Designing a minibinder against a WXG100 family protein

The target is a WXG100 family type VII secretion protein from Heyndrickxia coagulans. Its binding site is mostly helical, with leucine and phenylalanine side chains among charged residues and adjoining loops. The binder is an 83-residue minibinder with three helices. All structures and binding effects here are computed predictions, not experimental measurements.

Target sequence: MNVPSDVLQAKDQNKNGPGADQNVFLHRLKKTKPSQLSTELSFTTAQKDKMMVAGQIRMTPEELKAKAQRYGNAGQQIEQLLRDLTNLQNELRGEWEGRAFQGFDDQFNQLKPKVQNFAQLMHDINTQLNKTADAVAQHDEELSRNFGLQ

Starting binder: MKKLKDMTIEELQQFLKDNEPVLELLYQKIILKQLKKKREELEKEGFTPEEINEIIEELGEERPSLEEFIEENQEVIFEYFGL

Structure prediction before any mutation:
């Protein structure tokens, strides 16, 4: 059944072509600078530092602390993105009804625990790197006191 | 720094797999923000709440998939991740 009214189609120029709305969404992102999304999220760096925590550490306590701070920052930024989406879902839930919205809400509920686990991983790596840095610093200090010249 | 051009296919696939939850989060946030902005524009144009809901539902059903989003925005997404 062909149902669109002339009023709806005439006022929504973005729906005149089959791909026009998709182009609008993707065109805006392509023109947006990465800094609007946050440049501090780097999962390639996370994988390398996960390997370092797992047993091949060659870094000074200061380098370990700097890496730890980056993981703490990443976890906080992921949690902020999750709060932003949660707020958007709550706002729209009061204003938008239908199967498309329900699909977004279902996808968000499935995504939420995955994102929370990922953010927790960042925080766990932060904690482990800080503990390793402290342990390395303390051990070096004890060796210096105990052996002096040698 | 490793650039997109320097990644093997396996490295690229692993990057997408490792970052999928955050990529999905970013995708949903951007799509929902754009739909919210469209709703606000329709309100200013004088559409009724029922008309707005119908239009937003249709746009939501016609949204690009996550895979289409990533494919059409690879350079921006990879710049976001420092690649």
């Amino acid at each position: 059944m062909n149902v669109p009214s002339d009023v709806l189609q005439a006022k929504d120029q973005n729906k005149n072509g089959p791909g026009a709305d998709q182009n609008v969404f993707l065109h805006r992102l392509k023109k947006t600078k990465p800094s609007q999304l946050s440049t501090e999220l780097s999962f390639t760096t996370a994988q390398k530092d996960k390997m370092m925590v797992a047993g091949q550490i060659r870094m000074t306590p200061e380098e370990l602390k700097a890496k730890a701070q980056r993981y703490g920052n990443a976890g906080q930024q992921i949690e902020q993105l999750l709060r932003d989406l949660t707020n958007l879902q709550n706002e729209l839930r009061g204003e938008w009804e239908g199967r498309a919205f329900q699909g977004f809400d279902d996808q968000f509920n499935q995504l939420k625990p995955k994102v929370q686990n990922f953010a927790q991983l960042m925080h766990d790596i932060n904690t482990q790197l800080n503990k390793t840095a402290d342990a390395v610093a303390q051990h070096d200090e004890e060796l210096s006191r105990n052996f002096g010249l040698q | 720094m490793k650039k997109l051009k320097d990644m093997t296919i396996e490295e690229l696939q692993q990057f997408l797999k490792d970052n999928e939850p955050v990529l999905e989060l970013l995708y949903q946030k951007i799509i929902l923000k754009q739909l919210k902005k469209k709703r606000e524009e329709l309100e200013k144009e004088g559409f009724t709440p029922e008309e707005i809901n119908e239009i937003i539902e249709e746009l939501g059903e016609e949204r690009p998939s996550l895979e289409e989003f990533i494919e059409e925005n690879q350079e921006v997404i990879f710049e976001y991740f420092g690649l």

Each round changes the running best, initially the starting design, and is judged against it. Changes always refer to binder residues.

Problem 1. What does Tyr80Phe do to the predicted strength of the complex?

Solution. Nothing notable, so the running best stays. In helix 3, Tyr80 lies against target Pro34 and Leu37 and hydrogen bonds to the backbone of target Ser38. Phenylalanine lacks the hydroxyl and, in a shifted pose, meets target Leu81 instead. The new nonpolar contact may offset those lost.

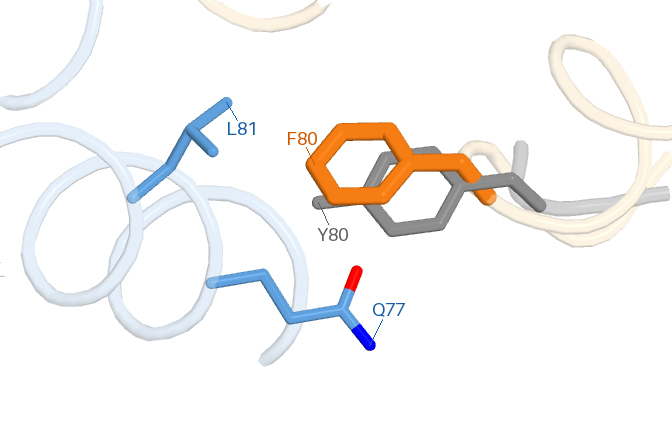
Tyr80Phe near target Gln77 and Leu81, with the old binder overlaid on the new pose; in close-ups the old side chain is gray, the new one orange and target residues blue. In every panel, a dashed line is a polar contact in that particular model; the text follows the consensus of the predictions, so the two can differ.

Problem 2. Which is predicted to bind more tightly, Asn19Thr/Glu57Asn/Glu68Gln or the running best?

Solution. The running best. Thr19 loses the contact Asn19 makes with target Phe43. In helix 2, Glu57 hydrogen bonds to target Trp96 and the backbone of target Arg99, Ala100 and Phe101. The shorter, neutral Asn57 keeps the Trp96 bond but swaps the others for one to the target's Glu97 backbone. Position 68 makes no steady contact either way. Losing that network plausibly hurts, though no change is isolated.

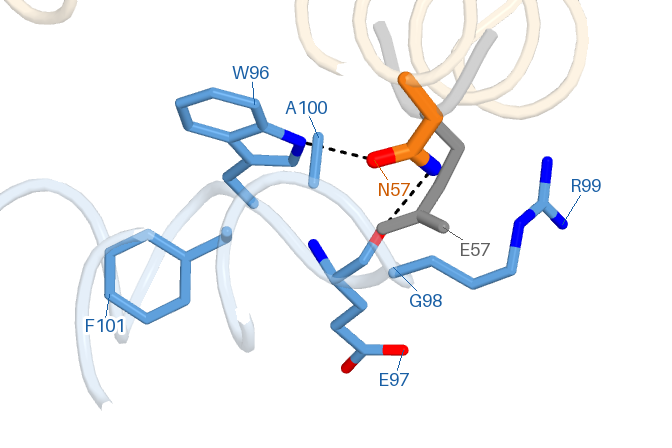
Glu57Asn beside target Trp96 through Phe101.

Problem 3. What is the expected effect of Leu25Tyr on binding?

Solution. It is expected to diminish binding greatly and is discarded. Leu25, in helix 1, nestles among target Leu81, Leu82, Leu85, Leu111 and Val115. The variant yields no reliable bound structure, but this nonpolar pocket probably suits leucine better than a larger side chain with a polar tip.

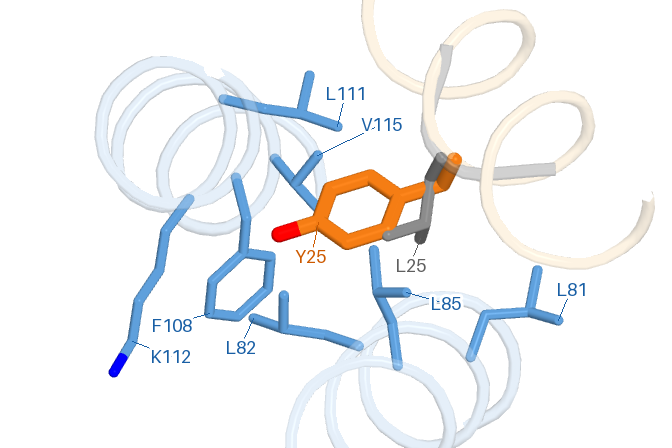
Leu25Tyr overlaid on the earlier pose, among target Leu81, Leu82, Leu85, Leu111 and Val115.

Problem 4. What does Leu25Glu/Ile30Lys/Glu72Asp do to the modelled strength of the complex?

Solution. It weakens it greatly, leaving the binder's placement uncertain, and is dropped. The original Ile30 and Glu72 only graze target Leu37 and Lys30, respectively. Putting a charge into the nonpolar pocket around binder position 25 is the likeliest cause, although three changes arrive together.

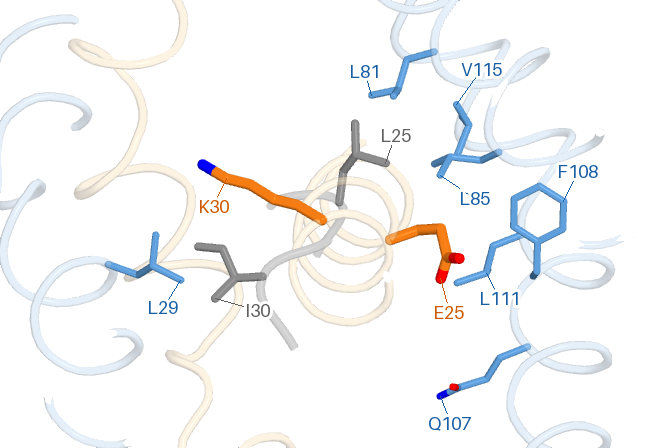
Leu25Glu and Ile30Lys with target Leu29, Leu81, Leu85, Leu111 and Val115.

Problem 5. Compare Glu24Asp/Leu32Tyr/Phe69His with the running best: which has the tighter predicted binding?

Solution. The running best, by far; the variant cannot be placed with confidence. Originally, Glu24 touches target Leu111, Phe69 brushes target Leu29, and Leu32 in helix 1 sits among target Gln89, Leu92, Trp96 and Phe104. Tyrosine may fit that largely hydrophobic space poorly, but the other changes could contribute.

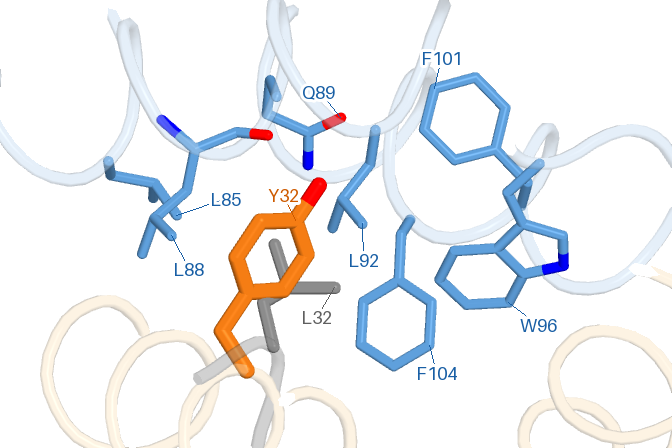
Leu32Tyr overlaid on the earlier pose, near target Gln89, Leu92, Trp96 and Phe104.

Problem 6. In short, how is Gln28Val/Asn53Glu/Val76Glu expected to affect binding?

Solution. It is expected to diminish binding sharply and is set aside. In the running best, Gln28 rests on target Leu85, Asn53 hydrogen bonds to the backbone of target Glu97, and Val76 skims target Thr32 and Pro34. The new Glu53 might repel target Glu97, but without a trustworthy structure the cause stays open.

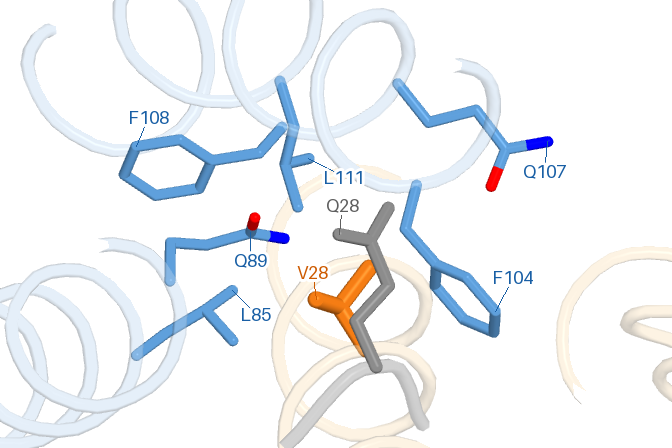
Gln28Val overlaid on the earlier pose, near target Leu85, Phe104, Gln107 and Leu111.

Problem 7. What does Ile9Asp/Gln13Asn/Tyr80Phe do to the predicted strength of the complex?

Solution. It strengthens it greatly, and this variant becomes the running best. Ile9 and Gln13, early in helix 1, have no steady target contacts. In the shifted pose, Asp9 lies against target Leu26 and forms a salt bridge with target Lys30, while Asn13 grazes target Gln22 and Leu26. Phe80 trades the tyrosine's contacts for target Leu41. Since Tyr80Phe alone makes little difference, the gain probably involves the helix 1 changes, though neither can be credited individually.

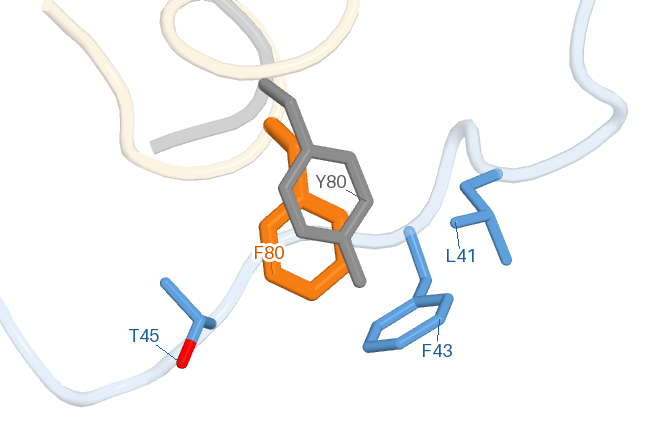
Tyr80Phe near target Leu41, Phe43 and Thr45, with the old binder overlaid on the new pose.

Problem 8. Which is modelled to bind more tightly, Ile56Phe/Arg63Ile/Glu72Gly or the running best?

Solution. The running best, by a wide margin. Phe56 touches target Trp96 as Ile56 does. In a binder loop, Ile63 keeps the arginine's contact with target Phe104 but cannot make its hydrogen bond to target Gln107. Position 72 has no steady contact either way, though glycine may destabilize helix 3. The pose moves, gaining some contacts while Leu35 leaves target Phe104 and Arg39 no longer rests on target Glu95. No single cause stands out.

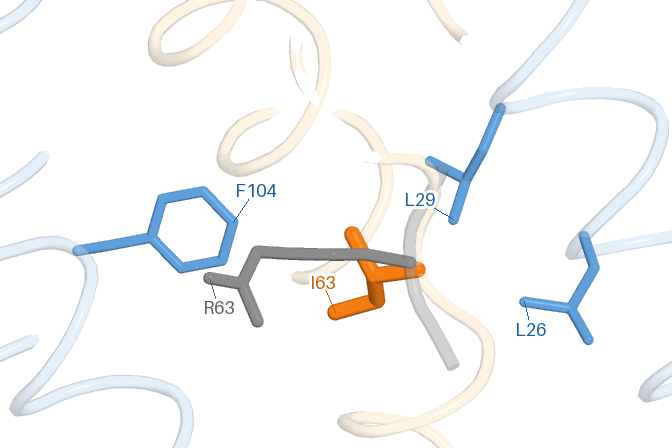
Arg63Ile near target Leu26, Leu29 and Phe104, with the old binder overlaid on the new pose.

Problem 9. What effect on binding is expected from Leu26Ile?

Solution. Essentially none, so it is not kept. Binder Leu26, in helix 1, only skims target Leu81, whereas isoleucine reaches target Leu41 and Phe43 in a shifted pose. The chemistry matches, so the contacts do not explain why nothing is gained.

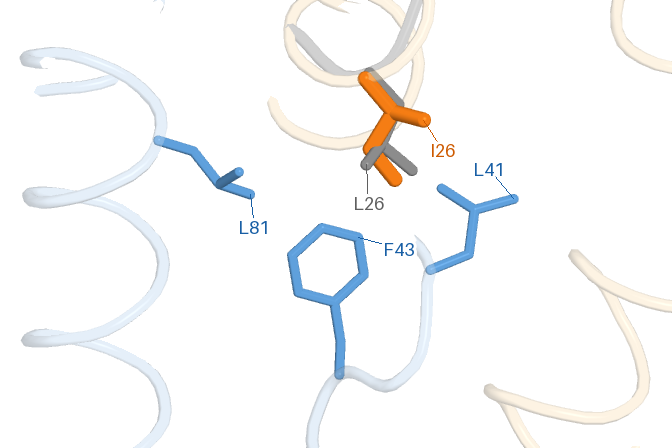
Leu26Ile near target Leu41, Phe43 and Leu81.

Problem 10. What does Glu24Tyr/Glu67Arg/Glu71Asp do to the computed strength of the complex?

Solution. It weakens it, and the running best stands. Tyr24 keeps the glutamate's contact with target Leu111. In helix 3, Arg67 loses the contact Glu67 makes with target Phe25, and Asp71 loses Glu71's salt bridge to target Arg28. Aspartate may be too short, and the added positive charge may be unwelcome near that arginine, but these effects are not separated.

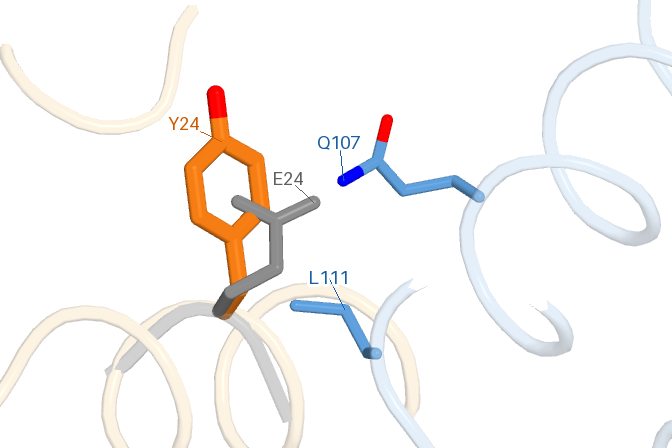
Glu24Tyr near target Gln107 and Leu111, with the old binder overlaid on the new pose.

Problem 11. Compare Lys29Ile with the running best: which is predicted to bind more tightly?

Solution. The Lys29Ile variant, which becomes the running best. Lys29, in helix 1, touches target Leu81 and forms a salt bridge with target Asp84. Isoleucine gives up the bridge and lies against target Leu81 and Leu85, while the shifted pose brings binder Leu32 onto target Leu88. Covering these leucines appears to be worth more than the charge pair.

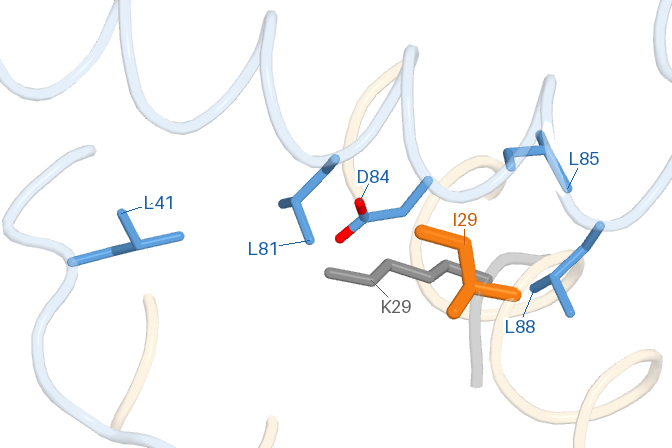
Lys29Ile near target Leu81, Asp84, Leu85 and Leu88.

Problem 12. Briefly, what is the expected effect of Phe81Asn on binding?

Solution. It is expected to diminish binding and is dropped. Phe81, in helix 3, rests against target Phe43, which the small, polar asparagine scarcely reaches. The loss of contact between the aromatic rings probably accounts for the decline.

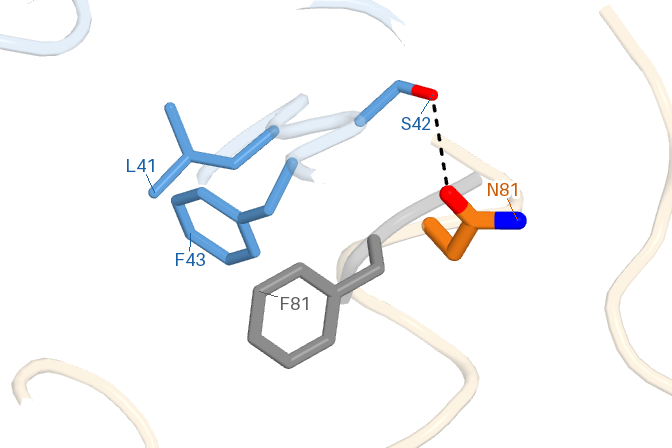
Phe81Asn near target Leu41, Ser42 and Phe43, with the old binder overlaid on the new pose.

Problem 13. What does Leu32Asn do to the predicted strength of the complex?

Solution. It weakens it greatly, yields no dependable structure and is discarded. In the running best, Leu32 fits among target Leu88, Leu92 and Phe104. Asparagine is only a little smaller, but its amide probably finds few hydrogen bond partners there. Together with the tyrosine variant, this suggests a preference for a medium-sized nonpolar side chain.

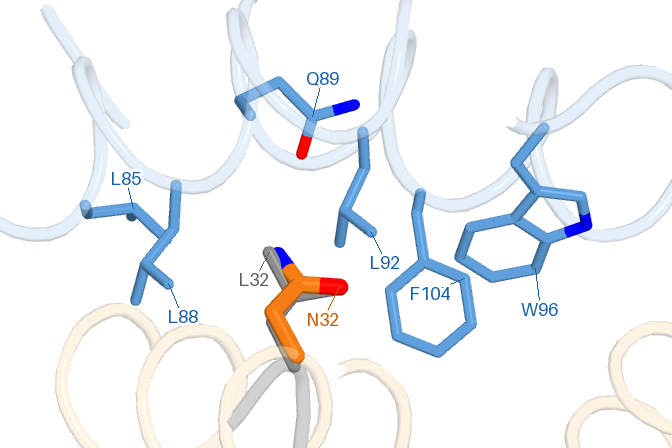
Leu32Asn overlaid on the earlier pose, near target Leu88, Leu92, Trp96 and Phe104.

Problem 14. Which has the tighter modelled binding, Asp9Glu or the running best?

Solution. Neither; they look equivalent, so Asp9 stays. Glu9 still touches target Leu26 but loses the salt bridge to target Lys30. As the pose adjusts, Gln74 meets target Thr32 and Phe81 meets target Leu41. Either these compensate or the bridge contributes little.

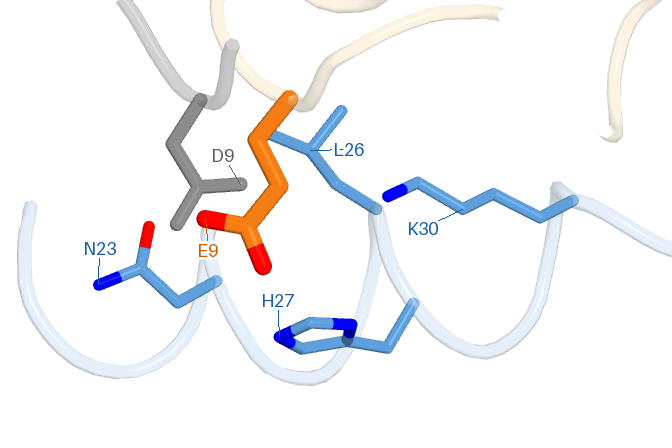
Asp9Glu near target Asn23, Leu26, His27 and Lys30.

Problem 15. What is Leu32Trp/Lys33Leu/Arg63Ser expected to do to binding?

Solution. It is expected to diminish binding severely and is not kept. Before the changes, Leu32 occupies its hydrophobic pocket, Lys33 lies against target Leu88 and Arg63 against target Phe104. No convincing complex emerges. Tryptophan is nonpolar but may be too bulky, consistent with the other variants at position 32, although its effect is not isolated.

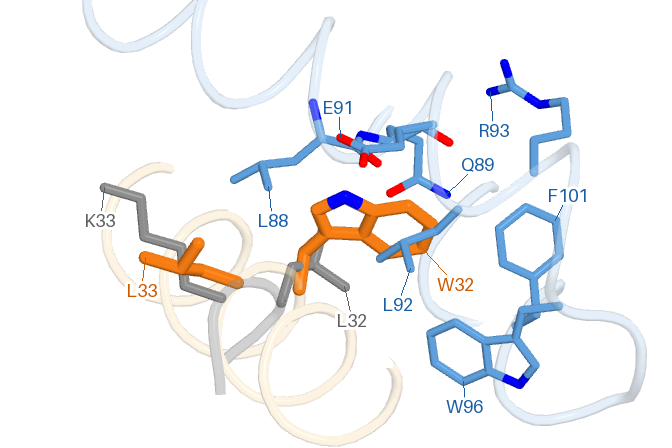
Leu32Trp and Lys33Leu overlaid on the earlier pose, near target Leu88, Glu91, Leu92 and Trp96.

Problem 16. What does Val76Leu do to the computed strength of the complex?

Solution. Nothing notable, so Val76 remains. This helix 3 valine touches target Leu37. Leucine meets target Pro34 instead, while binder Phe80 takes over the Leu37 contact. The target loop appears to accept either nonpolar arrangement.

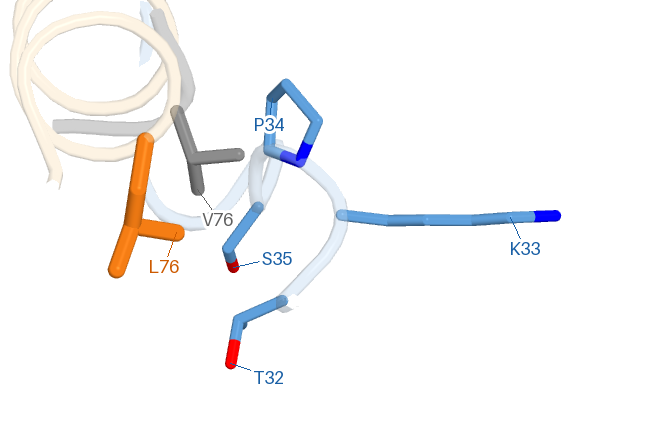
Val76Leu near target Thr32 through Ser35, with the old binder overlaid on the new pose.

The best design overall comes from round 11 and carries Ile9Asp/Gln13Asn/Lys29Ile/Tyr80Phe. It is predicted to bind far better than the start, with a confidently modelled interface.

Final binder: MKKLKDMTDEELNQFLKDNEPVLELLYQIIILKQLKKKREELEKEGFTPEEINEIIEELGEERPSLEEFIEENQEVIFEFFGL

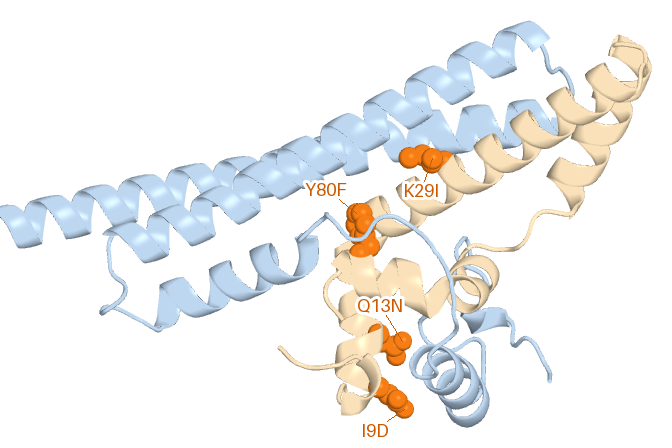
The whole final complex, with the target pale blue, the binder pale orange and side chains that differ from the start as orange spheres.

The predictions favor a hydrophobic face on binder helix 1: leucine at 25 amid target Leu81, Leu82, Leu85, Leu111 and Val115, isoleucine at 29 over target Leu81 and Leu85, and leucine at 32 against target Leu88, Leu92 and Phe104. They also favor phenylalanine at binder position 81 against target Phe43.

Around this core, with less certainty because the changes come in groups, they favor binder Glu57 bonding to the target's Trp96 to Phe101 stretch, Glu71 pairing with target Arg28, and an acidic residue at 9 with asparagine at 13 near target Leu26. Binder positions 26, 76 and 80 tolerate the conservative swaps tried. The predictions argue against polar, charged or bulky aromatic side chains at 25 and 32, a small polar residue at 81, and keeping a salt bridge at 29 at the expense of hydrophobic contact.